# A minibinder against an N-acetyltransferase domain

The target was an N-acetyltransferase domain-containing protein from Pseudomonadota, and its sequence here may represent a single domain. The site spanned helices, neighbouring loops and a short stretch of strand.

Target sequence: MTGIQCLITPAWTPDVAHTLHPLDDEAAFAASFALMQQLRPHLSCPERYVAQLTRQTQQGYRLLGARDAERIVGLAGYRLQENLIYGRFVYIDDLVVTPDLQRSGLGAQLLDTVRAEALRLGCDHLVLDTGLHNALAQRFYFRCGLLSRGIHFCEDLRP

Starting binder, 84 residues: GYEQIIEAFDAYLEEKKELFPNQGLSEDEVVDVVFLAFYVQYKQQGTKEEQEDFKKLTEERAKEKGLSYEEYIKELFEGDDVVQ

Predicted complex (target, then binder):
């Protein structure tokens, strides 16, 4: 592949594609902890993390993993959802790539795989949020063809 | 129209300049992120006139950087996959 990708399609095809596969049992969840902790620094206990992912999976959460040999180097956690705004859609809860592979196209590969799954499931939209101040993630999502459509508001209900 | 595109661009740029300090992008790079955002928006959902008008603005930016339009667009899509 040469030249500019002039289409709305995602970023450059990586030189080496990683094997992507579902992480769907407790051992696989445990193996993902270290990388997820880079995205979610407040996570401190692998056992609580595995228990939480098990509960989330019972409610539709799915975790996609990328491996480089035995090491998990990328993660995409997502949920099939339905509401009056988007109809049927996939929401991406978690998307992270290990720092040493952040120039490899792996993030785009993960996103593309989740997009393909959303299409296969008959979804009309792919949705996610990132922080207002997160310039690098926003740039990445724009490069992948996503549009900024709303502002996420939240309230901490614990005084 | 062209004037409305400039207004929207400038408003969005001012917002990002306030939100993006200390994120590892220079002020010049923040401008390029805004061009990228608008490029994708108009490419996917813009009228032919909006696309043509925004292309004029983008050509001026490319000239400022010593690039052809095609070279500038290519560079907008190059770089790290920092995801969160």
């Amino acid at each position: 592949m040469t030249g500019i990708q002039c289409l709305i399609t995602p970023a450059w095809t990586p030189d080496v594609a990683h094997t992507l596969h579902p992480l769907d049992d407790e051992a696989a969840f445990a193996a993902s902890f270290a990388l997820m902790q880079q995205l979610r620094p407040h996570l401190s206990c692998p056992e609580r993390y595995v228990a939480q992912l098990t509960r989330q999976t019972q409610q539709g959460y799915r975790l996609l993993g990328a491996r480089d040999a035995e090491r998990i180097v990328g993660l995409a956690g997502y949920r099939l959802q339905e509401n009056l705004i988007y109809g049927r859609f996939v929401y991406i809860d978690d998307l992270v790539v290990t720092p040493d592979l952040q120039r490899s196209g792996l993030g785009a590969q993960l996103l593309d795989t989740v997009r393909a799954e959303a299409l296969r499931l008959g979804c009309d939209h792919l949705v996610l949020d990132t922080g207002l101040h997160n310039a690098l993630a926003q740039r990445f999502y724009f490069r992948c063809g996503l549009l900024s459509r709303g502002i996420h508001f939240c309230e901490d209900l614990r005084p | 129209g062209y004037e409305q595109i400039i207004e929207a661009f400038d408003a969005y740029l001012e917002e990002k300049k306030e939100l993006f300090p200390n994120q590892g992008l220079s002020e010049d790079e923040v401008v390029d992120v805004v061009f990228l955002a608008f490029y994708v928006q108009y490419k996917q959902q813009g009228t032919k006139e909006e696309q043509e008008d925004f292309k004029k603005l983008t050509e001026e930016r490319a000239k400022e950087k010593g690039l052809s339009y095609e070279e500038y667009i290519k560079e907008l899509f190059e770089g790290d996959d920092v995801v969160q």

Every structure and every effect on binding described here was a computational prediction, with nothing measured. Each mutant was made from, and compared with, the working design, meaning the best one up to that point.

## The helices and their surroundings

Initially, binder helix 1 lay against target His133, Ala135 and Gln138, and helix 2 ran along target Arg139, Phe142 and Leu147. Helix 4 met target Arg143, and the C-terminal tail reached target Leu95, Phe140 and the Gln102–Gly107 loop.

The first mutant modified the binder through Phe20Thr/Tyr39Glu/Phe77Glu/Gly79Gln, and predicted affinity fell sharply. Binder Phe20 had rested against target His133, Ala135 and Gln138, and Phe77 against target Arg143. Binder Gly79 had only grazed that arginine, and Tyr39 had no lasting contact. The mutant could not be placed reliably on the target. Losing two aromatic rings was a plausible cause, though no mutation was tested alone.

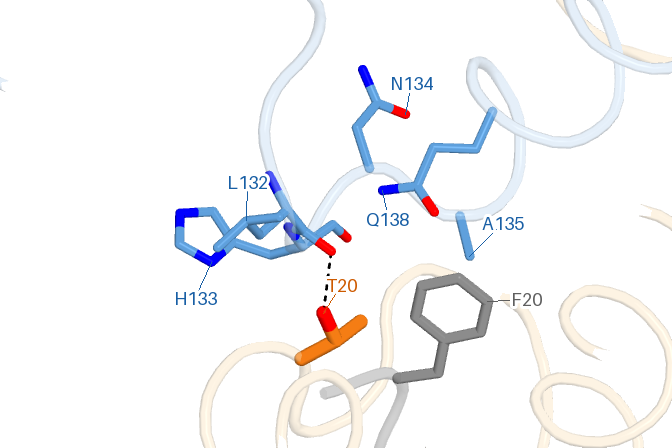
Phe20Thr beside target His133, Ala135 and Gln138, with the old side chain gray, the new one orange and target residues blue. The close-ups each come from a single predicted structure, whose polar contacts are dashed; a bond that most other predictions lack is treated as absent in the text.

Once Ile6Val/Lys48Glu was made, the binder was expected to grip the target more tightly than the working design did. Position 6 in helix 1 lost a methylene group, and position 48 in helix 3 reversed its charge. Neither held a steady target contact before or after, so contacts did not explain the gain. Both mutations were carried forward.

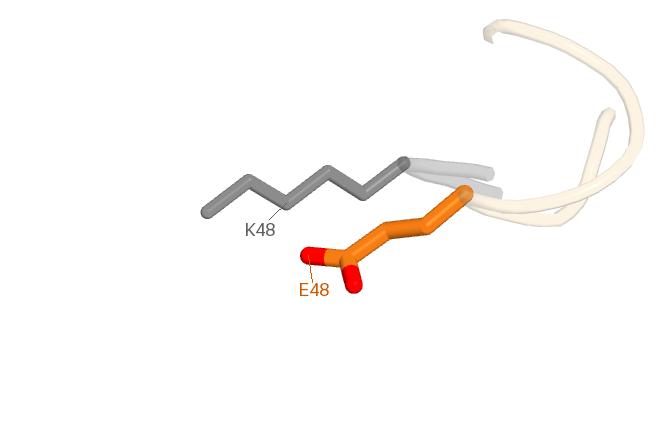
Lys48Glu, with no target residue near enough to be drawn.

## The C-terminal tail and the helical face

According to the prediction, the Leu19Asn/Val83Pro mutant bound worse than the working design. Binder Leu19 in helix 1 had touched target Leu132 and His133, while Val83 in the tail had sat against target Leu95 and Phe140. No dependable bound arrangement emerged. Asparagine offers less nonpolar surface and proline restricts the backbone, so either could have contributed.

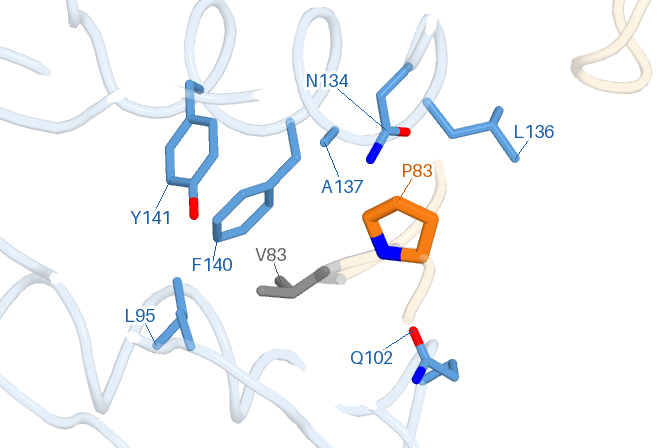
Val83Pro among target Leu95, Leu136 and Phe140.

Introducing Leu19Arg/Gln84Met greatly decreased modelled affinity. The binder's terminal Gln84 had only brushed the target, around Leu39, Leu95 and Val96. Arginine put a long, charged side chain where binder Leu19 had met target Leu132 and His133. That may have been a poor match, but the mutant's position was too uncertain to tell.

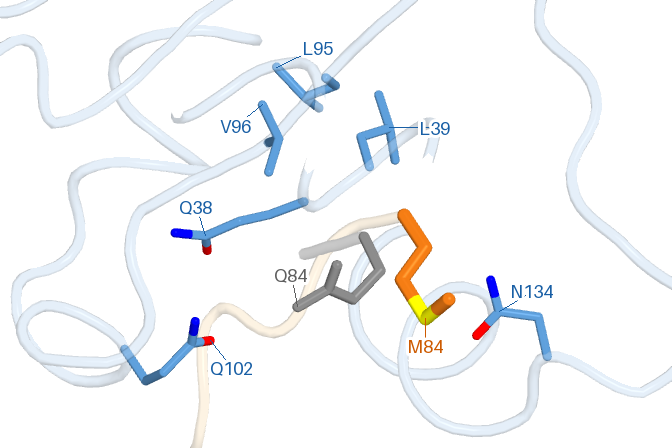
Gln84Met near target Gln38, Leu39, Leu95 and Val96.

With Val40Ala/Gln41Phe/Lys43Ala/Val82Phe, predicted binding went down steeply. In binder helix 2, Val40 had covered target Gly145 and Leu147, Gln41 had skimmed Leu147, and Lys43 had reached target Gln5. Tail residue Val82 had leaned on target Leu136. The alanines may have removed useful packing, or the rings may have crowded the interface; no trustworthy complex was available to distinguish these.

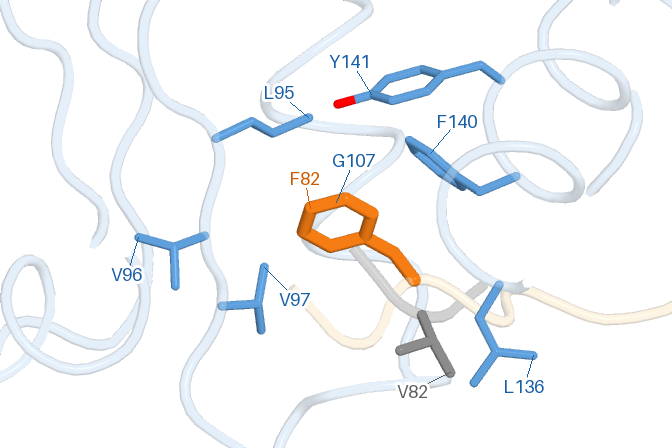
Val82Phe with target Leu95, Leu136 and Phe140.

When the binder was modified through Tyr39Asp/Phe77Tyr/Asp80Ser/Val82Ala, its computed affinity fell. Binder Phe77, Asp80 and Val82 had contacted target Arg143, Arg103 and Leu136, respectively, while Tyr39 had no regular partner. The new contacts could not be established. Removing a negative charge beside an arginine and shrinking a nonpolar side chain were both possible costs.

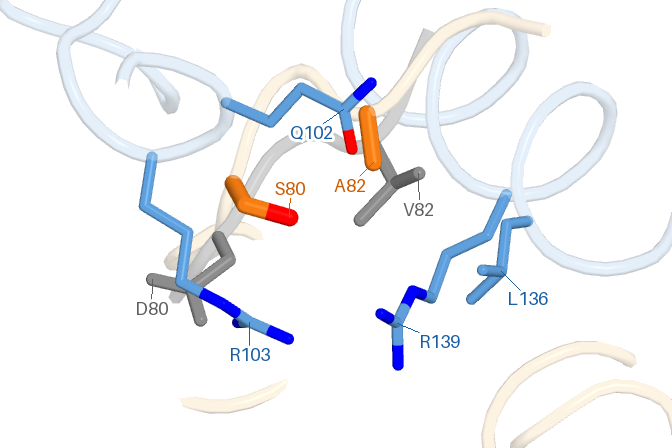
Asp80Ser and Val82Ala near target Arg103, Leu136 and Arg139.

## Around target His133, Arg103 and Arg143

Once Leu19Asn/Gln23Asn was made, the binder was predicted to hold the target more loosely than the working design did. Binder Asn19 kept the contacts with target Leu132 and His133 and added a backbone hydrogen bond to His133. The shorter loop residue Asn23 shifted from target His133 to Ala135, and binder Val83 picked up target Val96. These contacts did not readily account for the loss.

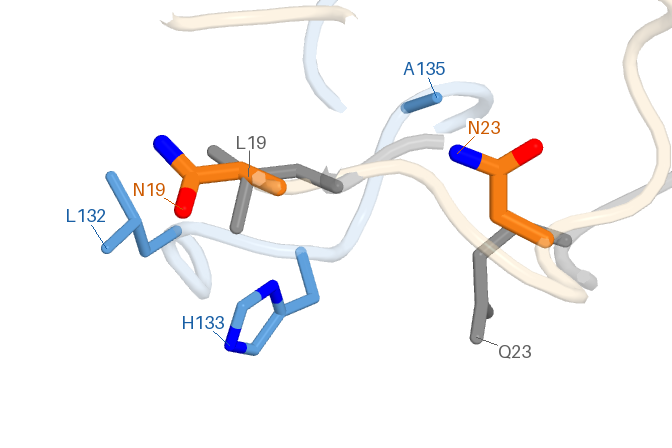
Gln23Asn and Leu19Asn beside target Leu132, His133 and Ala135.

The prediction had the Phe20Leu/Phe77Tyr mutant binding worse than the working design. Leucine replaced the flat ring that had lain against target His133, Ala135 and Gln138, and tyrosine added a hydroxyl to the ring beside target Arg143. Although both changes were conservative, the mutant had no well-defined placement.

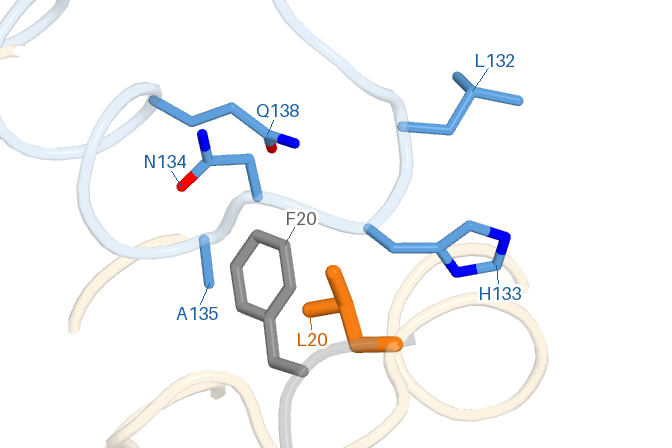
Phe20Leu next to target His133, Ala135 and Gln138.

Introducing Tyr39Thr/Asp80His decreased predicted affinity. Binder position 39 still had no steady partner, and His80 lay against target Arg103 as the aspartate had. The contact survived without the complementary negative charge, which suggested that charge mattered here, although an effect of Tyr39Thr could not be excluded.

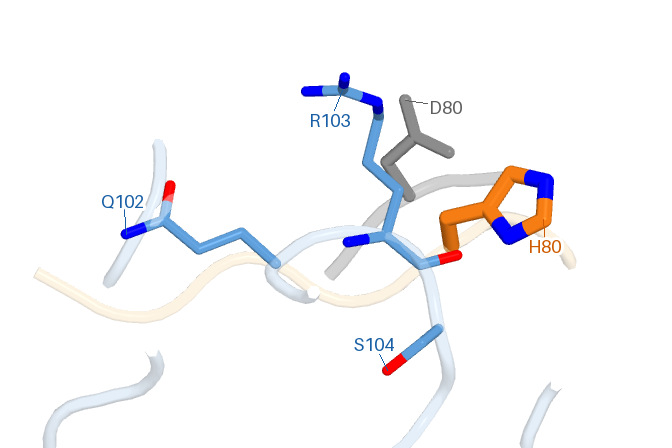
Asp80His beside target Gln102, Arg103 and Ser104.

For Phe20Leu/Lys43Arg, computed binding went down. Arginine preserved the charge of binder Lys43, previously against target Gln5, while leucine again removed the ring beside target His133. The complex was not reliably modelled. Two losses sharing Phe20Leu suggested that this patch needed more than a merely hydrophobic residue.

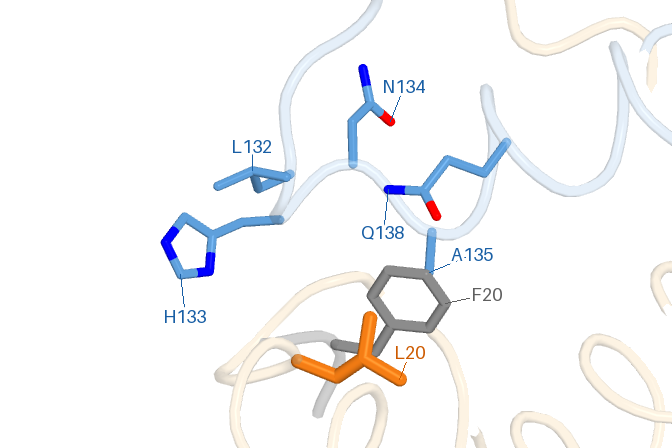
Phe20Leu with target Leu132 through Ala135, and Gln138.

The binder was next modified through Gln23Asn/Leu36Trp/Gln41Met/Ile73His, and its expected affinity dropped markedly. Binder Leu36 in helix 2 had nestled among target Arg139, Phe142 and Arg143. Binder Gln23 had met target His133, Gln41 had grazed target Leu147, and Ile73 in helix 4 had no stable contact. Tryptophan may have been too bulky, or histidine may have disturbed the binder's fold, but no credible bound structure settled the matter.

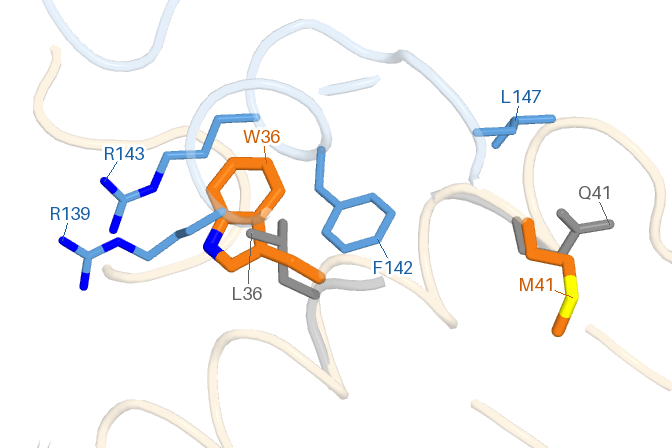
Leu36Trp and Gln41Met, overlaid on the earlier design's pose, near target Arg139, Phe142, Arg143 and Leu147.

Once Gln23Ala/Gln44Glu/Phe77Ala/Glu78Asp was made, the modelled grip was far looser than that of the working design. Binder Gln23 had touched target His133, and Gln44 had lain against target Leu147 while hydrogen-bonding to the Gly145 backbone. Target Arg143 had been held by the binder's Phe77 ring and Glu78 backbone. The mutant's placement was unresolved. Glutamate lacks glutamine's side-chain hydrogen-bond donor and alanine offers little packing surface, making either a reasonable suspect.

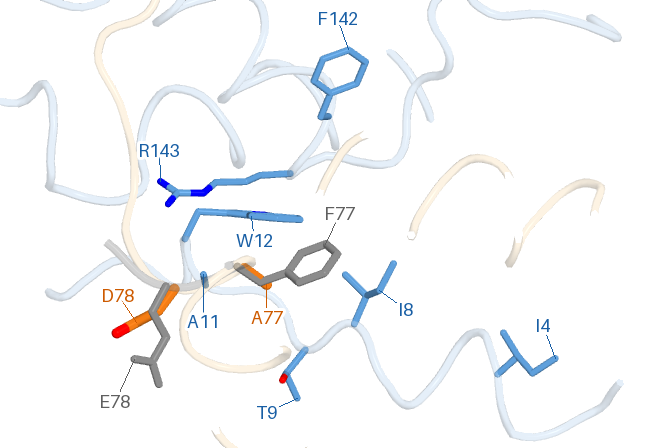
Phe77Ala and Glu78Asp near target Ile8, Trp12, Phe142 and Arg143.

According to the prediction, the Leu19Tyr/Phe20Gln mutant bound far worse than the working design. The nonpolar pair that had covered target Leu132, His133, Ala135 and Gln138 became a bulky phenol and a flexible amide, and no convincing complex resulted. This again fitted a preference for phenylalanine at binder position 20, without isolating it.

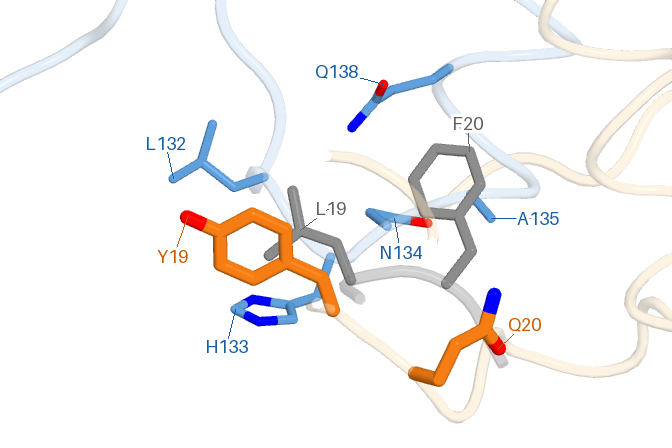
Phe20Gln and Leu19Tyr, overlaid on the earlier design's pose, beside target Leu132, His133, Ala135 and Gln138.

## Helix 2, the tail and the loop after helix 1

Introducing Val33Ile/Phe38Lys/Gln45Glu/Val83Pro greatly increased predicted affinity. Binder Glu45 kept the contact with target Leu147 and added a salt bridge to Arg149. Binder Ile33 retained target Arg139 but lost Phe142, while position 38 remained without a steady contact. Pro83 sat against target Leu95 and Phe140, as valine had. Elsewhere, binder Leu19 gained a backbone hydrogen bond to target His133, while Gln23 and Leu25 lost packing against target His133 and Ala135, respectively.

The new charge pair was a plausible contributor. Proline may have steadied the tail, but it had also appeared in a losing mutant alongside Leu19Asn, so it did not guarantee a gain. All four mutations entered the working design.

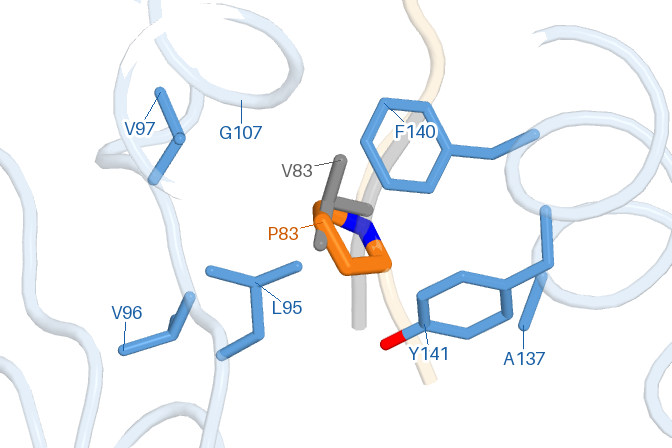
Val83Pro beside target Leu95, Val96, Phe140 and Tyr141.

With Phe20Leu/Gln44Val/Glu45Gln/Pro83Gln, computed binding went down heavily. Binder Leu20 kept target Ala135 but lost His133 and Gln138. Binder Val44 and Gln45 still touched target Leu147, but gave up the Gly145 hydrogen bond and Arg149 salt bridge, respectively. Binder Gln83 left target Leu95 and Phe140 for Leu136 and a hydrogen bond to Gln102. That bond, and a new one from binder Gln23 to the target Ala135 backbone, apparently could not offset the losses.

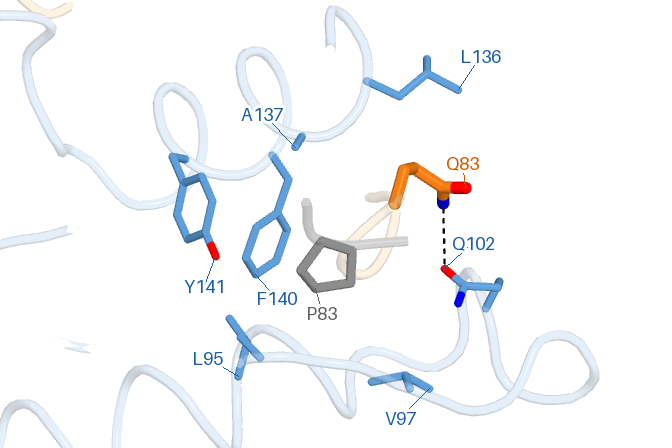
Pro83Gln among target Leu95, Gln102, Leu136 and Phe140.

The binder was modified through Pro21Ala/Gln23Ala, and its predicted affinity rose. Loop position 21 had no steady target contact in either form. Binder Gln23 had hydrogen-bonded to the target His133 backbone, whereas Ala23 only skimmed Ala135. Farther away, binder Ile33 gained contact with target Phe142, and Asp81 with target Gln102. The altered loop may have let the binder settle differently, since local contacts did not explain the improvement. Both mutations were kept.

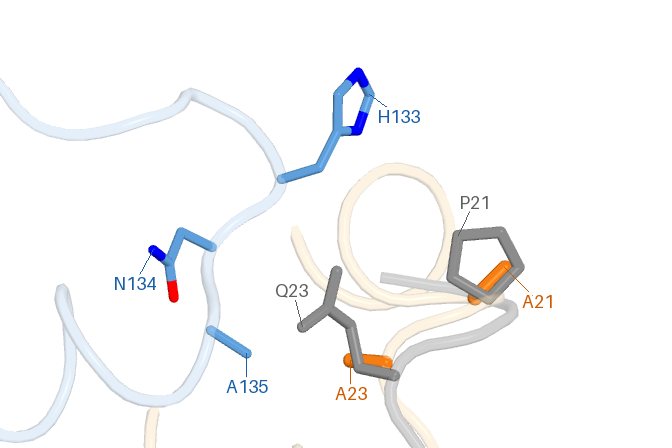
Gln23Ala and Pro21Ala near target His133, Asn134 and Ala135.

## The whole interface

The best design carried Ile6Val/Pro21Ala/Gln23Ala/Val33Ile/Phe38Lys/Gln45Glu/Lys48Glu/Val83Pro. It was predicted to bind far better than the starting binder, with a confidently modelled interface.

Final sequence: GYEQIVEAFDAYLEEKKELFANAGLSEDEVVDIVFLAKYVQYKQEGTEEEQEDFKKLTEERAKEKGLSYEEYIKELFEGDDVPQ

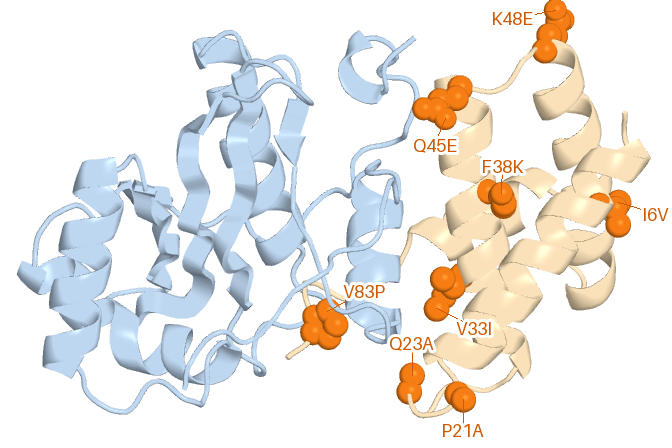
The final complex, with the target pale blue, the binder pale orange and side chains that differ from the start as orange spheres.

The predictions favored keeping phenylalanine at binder position 20, against target His133, Ala135 and Gln138, and at position 77, against target Pro10 and Arg143. Along helix 2, they favored medium-sized aliphatic residues at 33, 36 and 40, facing the target from Arg139 to Leu147. Binder position 44 suited a glutamine bonded to the target Gly145 backbone, and 45 a glutamate paired with target Arg149.

In the favored tail, Asp80 formed salt bridges with target Arg103 and Arg139. Binder Asp81, never varied, hydrogen-bonded along the target's Gln102–Gly107 loop, and Gln84 bonded to the target Val97 backbone. Compact nonpolar residues suited positions 82 and 83, although their partners shifted: in the final model, Val82 met target Leu95 and Phe140, while Pro83 met target Leu136 and Ala137.

The predictions disfavored mutants that replaced either interface phenylalanine, removed the charge at binder position 80 or the amide at 44, changed Leu19 to a more polar residue, or put large rings at 36 or 82. Because mutations always came in groups, each of these preferences remained an inference.